Mutating a nanobody against a Knr4/Smi1-like protein

The target is a Knr4/Smi1-like domain-containing protein from Bacteroidota, possibly one domain of a longer chain.

Target sequence: MKDNIIEAFFSAFFNARKLTSVYTKDTPKEMMASPVDEEGWFIWKPLNGTFSAEDYRKVEEKFNVVFPQSFINFHKRYFFLDCDCRLLRLPYSNPNQPLQEITDPLEDADYLASLGLYPFAWEGNDNGHLVFDGREDKENNEFPIRLFDYSWDELDGLSAIIFSSFSKLLECLTHYMKEVKTRQDFDVVPDFLEIDPEGAGKYGREYWLGWAGMMKGNYEYFKDNPWPF

Starting nanobody: EVQLVESGGGLVQPGRSLTLSCAASGFSRRPPYMGWYRQAPGKQRELVAAIYDREKGYADSVKGRFTISRDNAKNSIYLQMNSLRPEDTALYYCARGKLGYFGYEGDYWGQGTQVTVSS

A model of the two together, with the target as the first chain:
Amino acid sequence: MKDNIIEAFFSAFFNARKLTSVYTKDTPKEMMASPVDEEGWFIWKPLNGTFSAEDYRKVEEKFNVVFPQSFINFHKRYFFLDCDCRLLRLPYSNPNQPLQEITDPLEDADYLASLGLYPFAWEGNDNGHLVFDGREDKENNEFPIRLFDYSWDELDGLSAIIFSSFSKLLECLTHYMKEVKTRQDFDVVPDFLEIDPEGAGKYGREYWLGWAGMMKGNYEYFKDNPWPF
Amino acid sequence: EVQLVESGGGLVQPGRSLTLSCAASGFSRRPPYMGWYRQAPGKQRELVAAIYDREKGYADSVKGRFTISRDNAKNSIYLQMNSLRPEDTALYYCARGKLGYFGYEGDYWGQGTQVTVSS
Repeated sequence: MKDNIIEAFFSAFFNARKLTSVYTKDTPKEMMASPVDEEGWFIWKPLNGTFSAEDYRKVEEKFNVVFPQSFINFHKRYFFLDCDCRLLRLPYSNPNQPLQEITDPLEDADYLASLGLYPFAWEGNDNGHLVFDGREDKENNEFPIRLFDYSWDELDGLSAIIFSSFSKLLECLTHYMKEVKTRQDFDVVPDFLEIDPEGAGKYGREYWLGWAGMMKGNYEYFKDNPWPF
Repeated sequence: EVQLVESGGGLVQPGRSLTLSCAASGFSRRPPYMGWYRQAPGKQRELVAAIYDREKGYADSVKGRFTISRDNAKNSIYLQMNSLRPEDTALYYCARGKLGYFGYEGDYWGQGTQVTVSS
């Protein structure tokens, strides 16, 4: 099931801004499109992905988790580095660290997998991980997505559903990256409620309008207290 | 666990320069928001300079005199302070920030390093 949602996301991502990453010992040379600058940054380029479905199945078995088919298809498509969409960060795909970004959230919160909650991404304001809610039976494992906020005890940190599926997460982020070129972010984020009516719209309203409210408050603050950000 | 350690403070004469350093450790990922704050006696802590990803920002009181920079290889941020004035006297903190309603807000702090500008 190769759909245009995945290609639309990567097209928007690769064109949203300059593709930069911090150089490390694991930086894939074949993805470097510039030298490393004085601050340790380089420009990267995507490559076609070469991981197999079996590579993801091995991770699923090791951590006793189940990934949505849409997530596997997404992550398999390209090698890509820093995928920070401001609202959340998606695990990048580095040929020199096979699936390390997929396993890192699972290692960070390994007890969640036993509860049917599968961490896969990072919340953009460092409040925790996004998790697939595998407690729900879904075709092709297309589980809804919640935030798990580590600042709370036990499952009290689990948010309402914020996306109905990973495909809807991609649609919302694609829309976000395109629209913020000409619109304020606090005006764009509420569009998620209509793009994903069964997740963001039905259950995630407080969460996404909270993000929009914070973004707007921040914007208003800097009008009176300007910073060259 | 998570640590931010400032250094480089001291007593200097007006017009001189200092470089403050902040070594970060224990973070699972490089934080996008890092900032230098200062607190003078009897005053509220104020943001002096910030770095967000590669973007840099400065308070009006220090623009043109202070420069924030980051060395990702050393996991450190710096504050170059030139043309120091007595009103720059304060305890300087390095902090990681989160986005908030009022700019970004520090949520992990170092112990601070004292800068005293006096004749």

The site consists mostly of loops and helices. The nanobody's first binding loop, CDR1, lies against target Trp41, Glu101 and Trp122. CDR2 meets charged target residues, including Arg17 and Glu39, while CDR3 spans the target's Asn125–Asn127 loop and the helix around Asn218. Numbering is sequential along each chain and follows no antibody scheme.

Every structure and binding effect described here is computed, and none is measured. Each round mutates the parent sequence, the best design so far.

1. Q: What do R29N in CDR1 and F102L in CDR3 do?

A: Predicted binding is about the same, so the parent sequence stays. Binder Arg29 forms a salt bridge with target Glu101 and rests on Trp122, whereas Asn29 only grazes Glu101. Leu102 loses most of Phe102's contact with target Tyr221. Removing a positive charge beside target Arg89 may offset these losses.

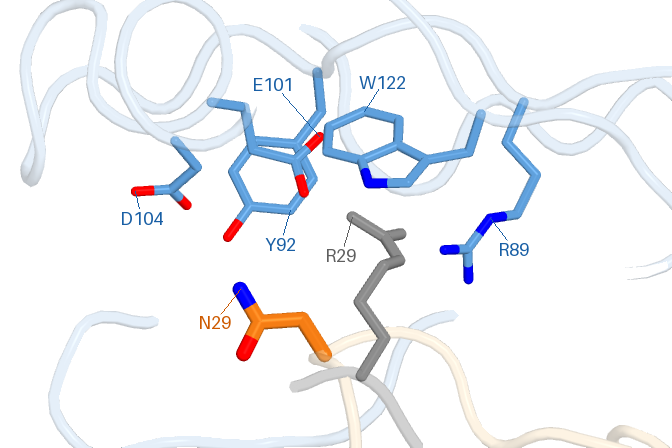
R29N near target Arg89, Glu101 and Trp122, with the old side chain gray, the new one orange and target residues blue. These views use one predicted model apiece and draw its polar contacts as dashes; the discussion ignores those that don't recur across predictions.

2. Q: How does the nanobody fare with R29L, Y52W, Y101F and F102P, spread over all three loops?

A: It ranks far lower and is dropped. No reliable pose emerges, so the new contacts are unknown. Tryptophan may crowd the spot where Tyr52 brushes target Arg86, or proline may distort the neighboring backbone hydrogen bond from Tyr101 to target Asn218.

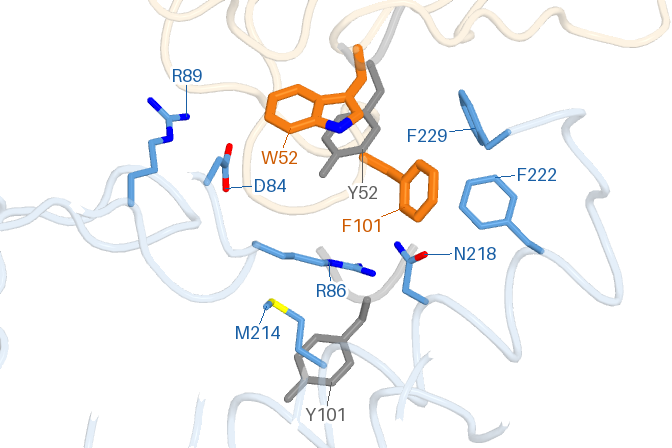
Y101F and Y52W laid onto the parent pose, near target Arg86, Met214 and Asn218.

3. Q: What follows from K98N and Y101L in CDR3?

A: The pair is predicted to diminish binding and is not kept. In the parent sequence, Lys98 lies along target Asn125 and hydrogen-bonds to Asn127, while Tyr101 covers target Gly213 and Met214. The variant cannot be placed with confidence, but asparagine may be too short to replace lysine.

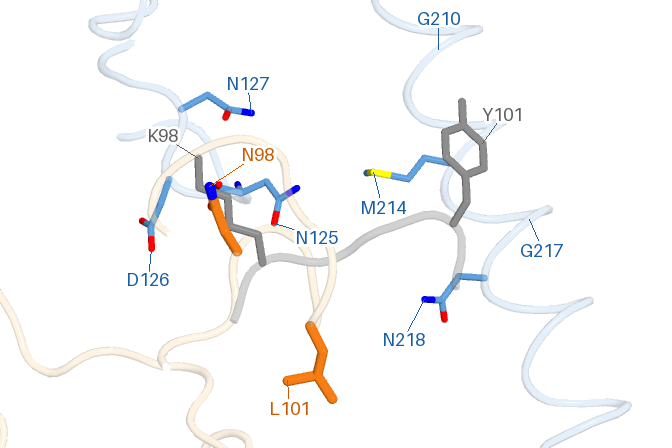
Y101L and K98N laid onto the parent pose, near target Asn125, Asn127 and Met214.

4. Q: How do S28T and R30G in CDR1 compare with the parent sequence?

A: They come out about level and are left behind. Thr28 touches target Asp108, where serine had no lasting partner, and Gly30 gives up arginine's contact with target Trp41. Binder Tyr33 also reaches target Phe229, so gains and losses may cancel.

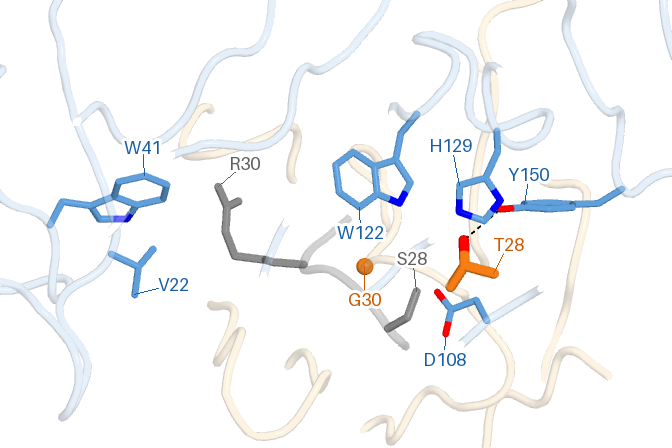
R30G and S28T with target Trp41, Asp108 and Trp122.

5. Q: What happens with R30M in CDR1, R54S and Y58I in CDR2, and L99G in CDR3?

A: Predicted binding is far weaker, and the parent sequence stands. The variant has no dependable pose. Serine cannot reproduce Arg54's salt bridges to target Asp37 and Glu39, nor glycine Leu99's packing against target Met214 and Asn218. Either loss could matter, as could the other mutations.

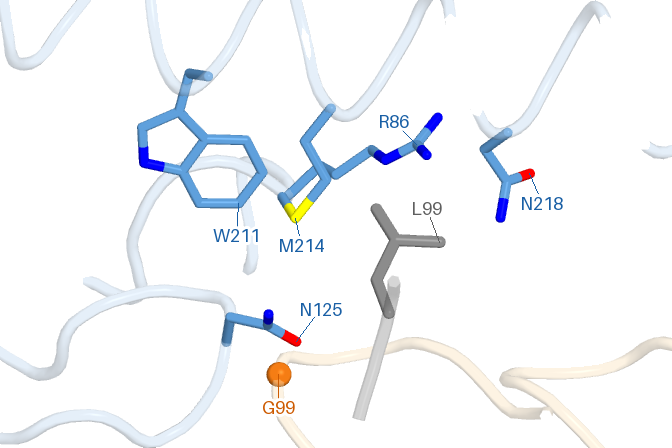
L99G laid onto the parent pose, near target Asn125, Met214 and Asn218.

6. Q: What is the effect of Y101A and F102T in CDR3?

A: The ranking hardly moves, and neither is adopted. Ala101 and Thr102 merely skim the target helix where the rings lay against Gly213, Met214 and Tyr221. This suggests that the two rings add little net benefit.

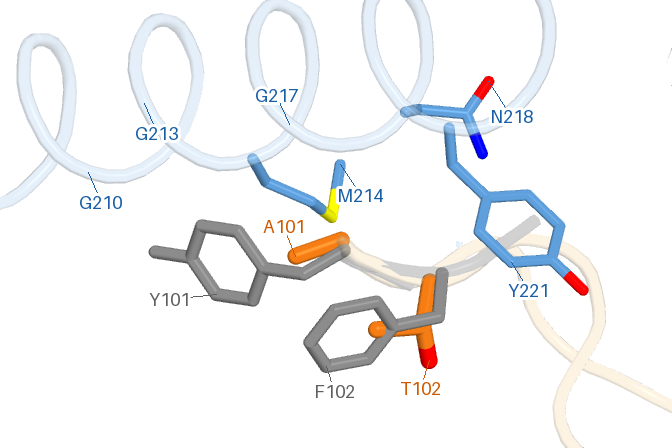
Y101A and F102T beside target Met214, Asn218 and Tyr221.

7. Q: Where do K98L and L99H in CDR3 leave the design?

A: It comes out behind in the prediction and is set aside. Its pose is uncertain. Leucine cannot make Lys98's side-chain hydrogen bond to target Asn127, and the more polar histidine may suit target Met214 less well than Leu99 does.

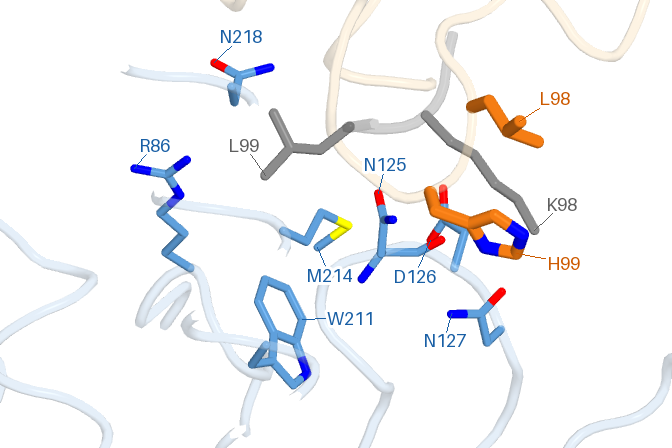
L99H and K98L laid onto the parent pose, near target Asn125, Asn127 and Met214.

8. Q: What about A59M in CDR2 with K98Y in CDR3?

A: This variant is expected to be a weaker binder and is discarded. Position 59 has no stable target contact before or after. Tyr98 still lies on target Asn125 but lacks the bond to Asn127, and binder Gly100 loses its backbone bond to target Asn218. These losses may outweigh a new contact between binder Tyr52 and target Phe229.

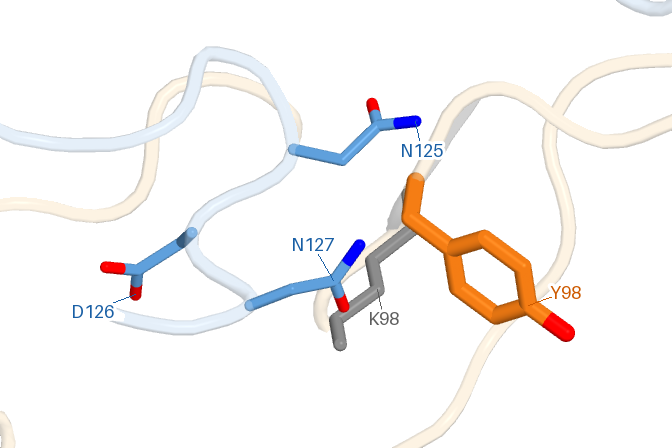
K98Y beside target Asn125, Asp126 and Asn127.

9. Q: How do Y58V in CDR2 and G103W in CDR3 fare?

A: They rank lower and are not kept. Position 58 only brushes the target either way. Trp103 presses against target Asn218, Phe222 and Phe229, but Gly103's backbone hydrogen bond to Asn218 disappears, and binder Tyr101 leaves target Gly213. The added bulk may unsettle CDR3, even though binder Tyr52 gains a hydrogen bond to target Arg86.

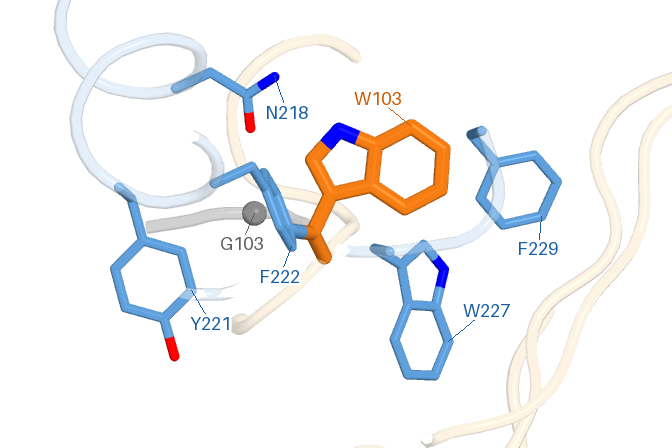
G103W among target Asn218, Phe222 and Phe229.

10. Q: What do R29S in CDR1 and L99V in CDR3 change?

A: Predicted binding is roughly unchanged, and the parent sequence remains. Ser29 stays on target Trp122 and trades the Glu101 salt bridge for a hydrogen bond to target Asp126. Val99 loses target Met214 but keeps the backbone bond to Asn125, so a smaller hydrophobic residue appears adequate.

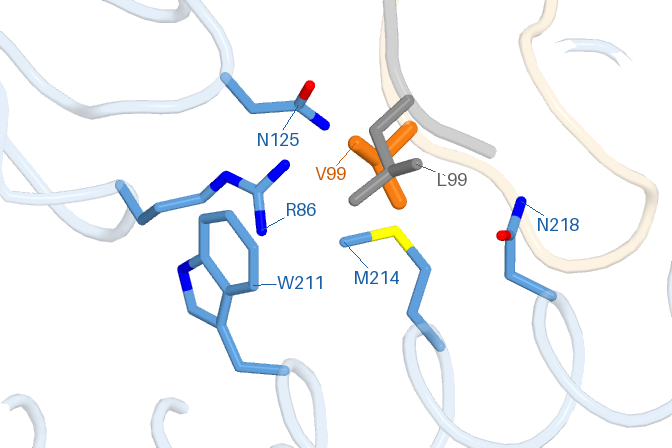
L99V with target Asn125, Met214 and Asn218.

11. Q: What results from L99F and Y101L in CDR3?

A: The variant roughly ties with the parent sequence, which stays. Phe99 keeps the backbone bond to target Asn125 while shifting its packing to Trp211, and Leu101 retains target Met214. Binder Gly100 loses its bond to target Asn218, while Arg29 gains a salt bridge to target Asp84. Tolerance of Y101L here points toward K98N as the problem in round 3.

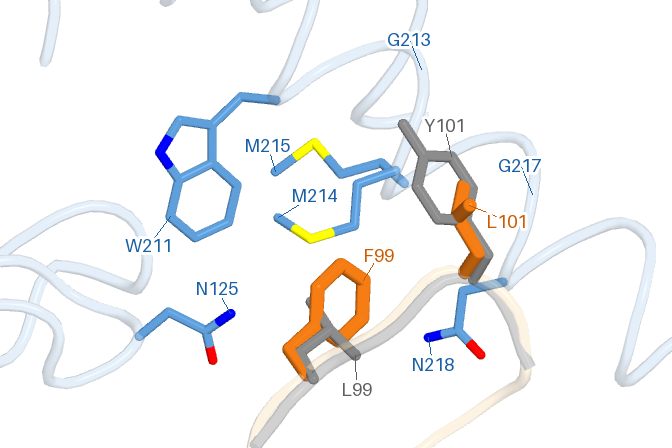
L99F and Y101L with target Asn125, Trp211 and Met214.

12. Q: How does the design respond to S28Y in CDR1 and F102M in CDR3?

A: It comes out ahead in the prediction and becomes the parent sequence. Unlike serine, Tyr28 reaches target Trp122, His129 and Tyr150, an aromatic patch suited to a ring. Met102 preserves phenylalanine's contact with target Tyr221. The new packing is a plausible cause, though neither mutation is tested alone.

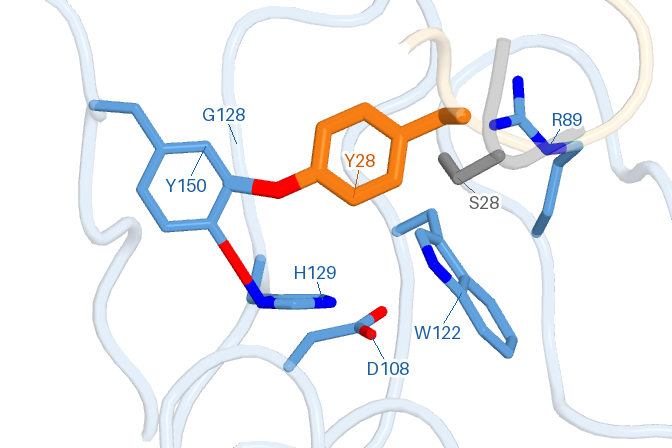
S28Y near target Trp122, His129 and Tyr150.

13. Q: What do A50V in CDR2 and K98N in CDR3 do?

A: They are predicted to diminish binding sharply and are dropped. Val50 adds target Pro228 to Ala50's current contact with Trp227. Asn98 loses lysine's hold on target Asn125, Asp126 and Asn127. The pose shifts, and binder residues 101–103 lose contacts along the target helix. This again suggests that Lys98 anchors CDR3, although Val50 may contribute to the shift.

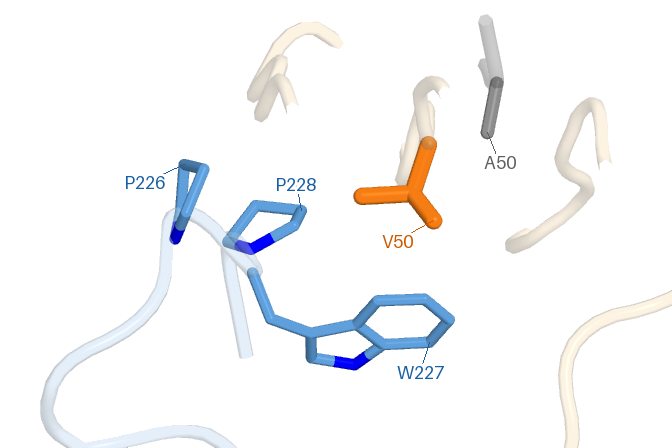
A50V beside target Pro226, Trp227 and Pro228.

14. Q: What is the effect of D53E and R54W in CDR2?

A: Predicted binding is stronger, and both enter the parent sequence. Asp53 only grazes target Trp41 at this stage, whereas the longer Glu53 rests on it and forms a salt bridge with target Arg17, despite lying near the like-charged Asp84. Trp54 keeps target Trp41 and exchanges arginine's salt bridges for packing on target Arg17, Lys18 and Leu19. Extra reach and a broad ring may together fit this loop better.

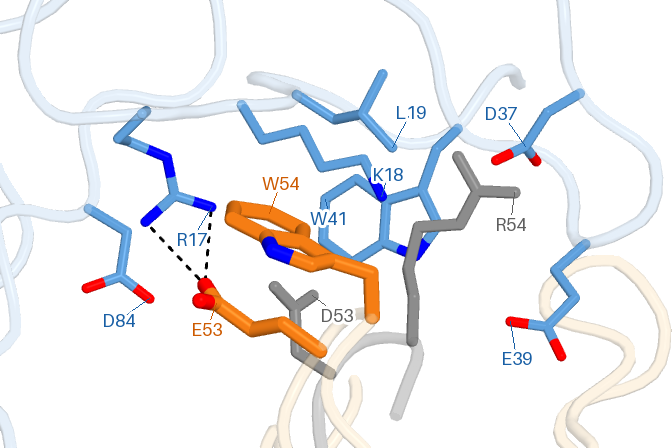
R54W and D53E with target Arg17, Lys18, Leu19 and Trp41.

15. Q: What follows from Y28S and P31N in CDR1, with G97L and G100K in CDR3?

A: The set is predicted to boost binding and is carried forward. Ser28 swaps tyrosine's packing for a hydrogen bond to target Arg89, so that ring is dispensable here. Asn31 reaches target Trp41, which proline did not. Lys100 restores a backbone bond to target Asn218 lost in round 14, while position 97 still has no lasting contact. Binder Arg29 and Arg30 gain salt bridges to target Asp126 and Asp82, respectively, although Lys98 lets go of Asp126. A rearranged CDR1 may explain the gain, but no single mutation can be credited.

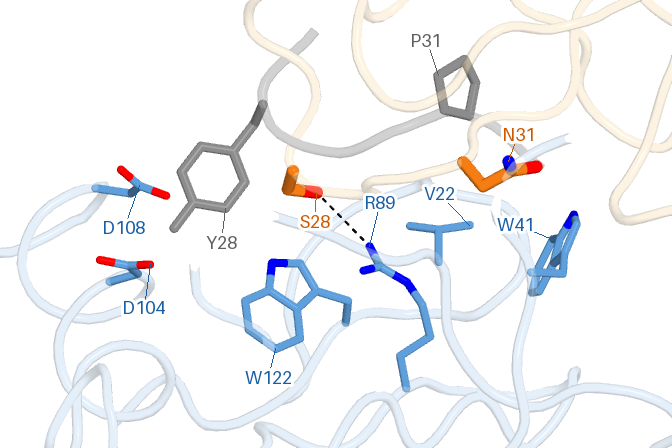
Y28S and P31N with target Trp41, Arg89 and Trp122.

16. Q: How do E53S and G57Q in CDR2 fare?

A: The variant is expected to be a much weaker binder and is rejected. Ser53 still touches target Trp41 but loses the Arg17 salt bridge. Gln57 meets target Phe222, where glycine skimmed Trp227–Phe229. The pose moves, and CDR1 loses bonds to target Asp82, Arg89 and Gly124. Either the lost charge or the added bulk could be responsible.

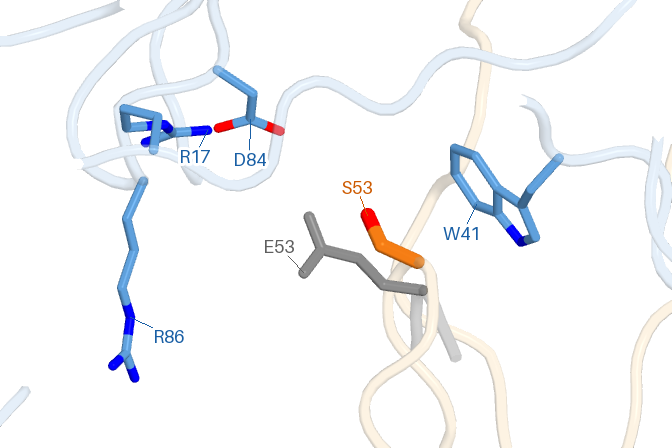
E53S near target Arg17, Trp41 and Asp84.

17. Q: What happens with E55N in CDR2 and Y104F in CDR3?

A: The ranking is about the same, and the parent sequence is retained. Asn55 gives up glutamate's contact with target Phe229. Phe104 sits against target Phe222 and Phe229 as tyrosine does, suggesting that the hydroxyl is unnecessary.

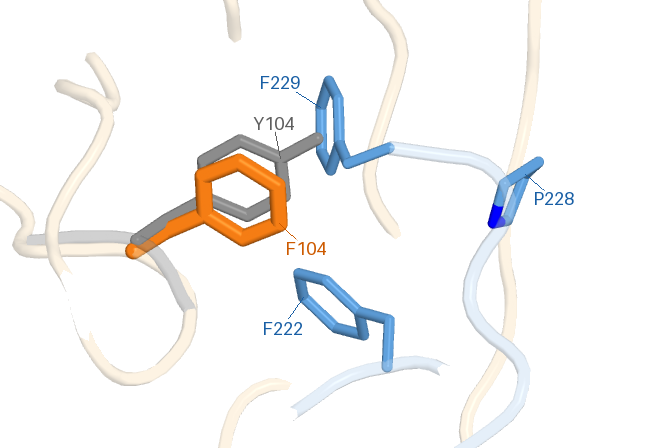
Y104F beside target Phe222, Pro228 and Phe229.

The best design overall comes from round 15 and ranks far higher than the start, with a confidently predicted interface. It carries P31N, D53E, R54W, G97L, G100K and F102M.

Final nanobody: EVQLVESGGGLVQPGRSLTLSCAASGFSRRNPYMGWYRQAPGKQRELVAAIYEWEKGYADSVKGRFTISRDNAKNSIYLQMNSLRPEDTALYYCARLKLKYMGYEGDYWGQGTQVTVSS

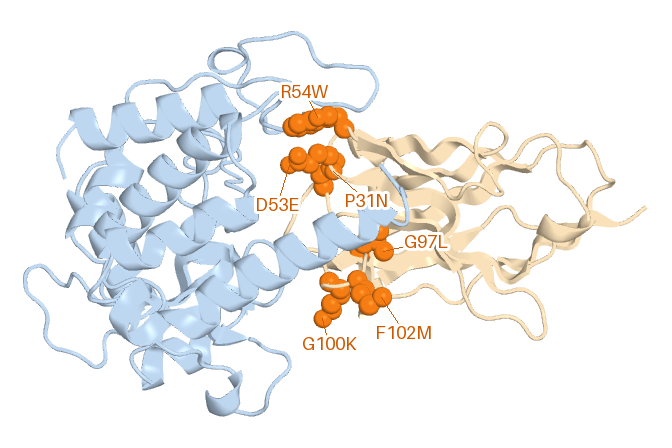
The final complex, with the target pale blue, the binder pale orange and side chains that differ from the start as orange spheres.

Because mutations always come in groups, the preference at each position is an inference. In CDR3, the predictions favor Lys98 against target Asn125 and Asn127, a hydrophobic residue at 99, and a backbone at 100–103 that can hydrogen-bond to target Asn218. Side chains at 101 and 102 can vary considerably, and either tyrosine or phenylalanine serves at 104.

In CDR2, they favor Glu53 paired with target Arg17, alongside a large aromatic at 54 that lies on target Arg17–Leu19 and Trp41. In CDR1, they favor small polar residues at 28 and 31, flanking arginines that reach the target's acidic groups.

The predictions argue most consistently against replacing binder Lys98. More tentatively, they advise against bulk at 57 or 103, serine at 53 or 54, glycine at 99 and proline at 102.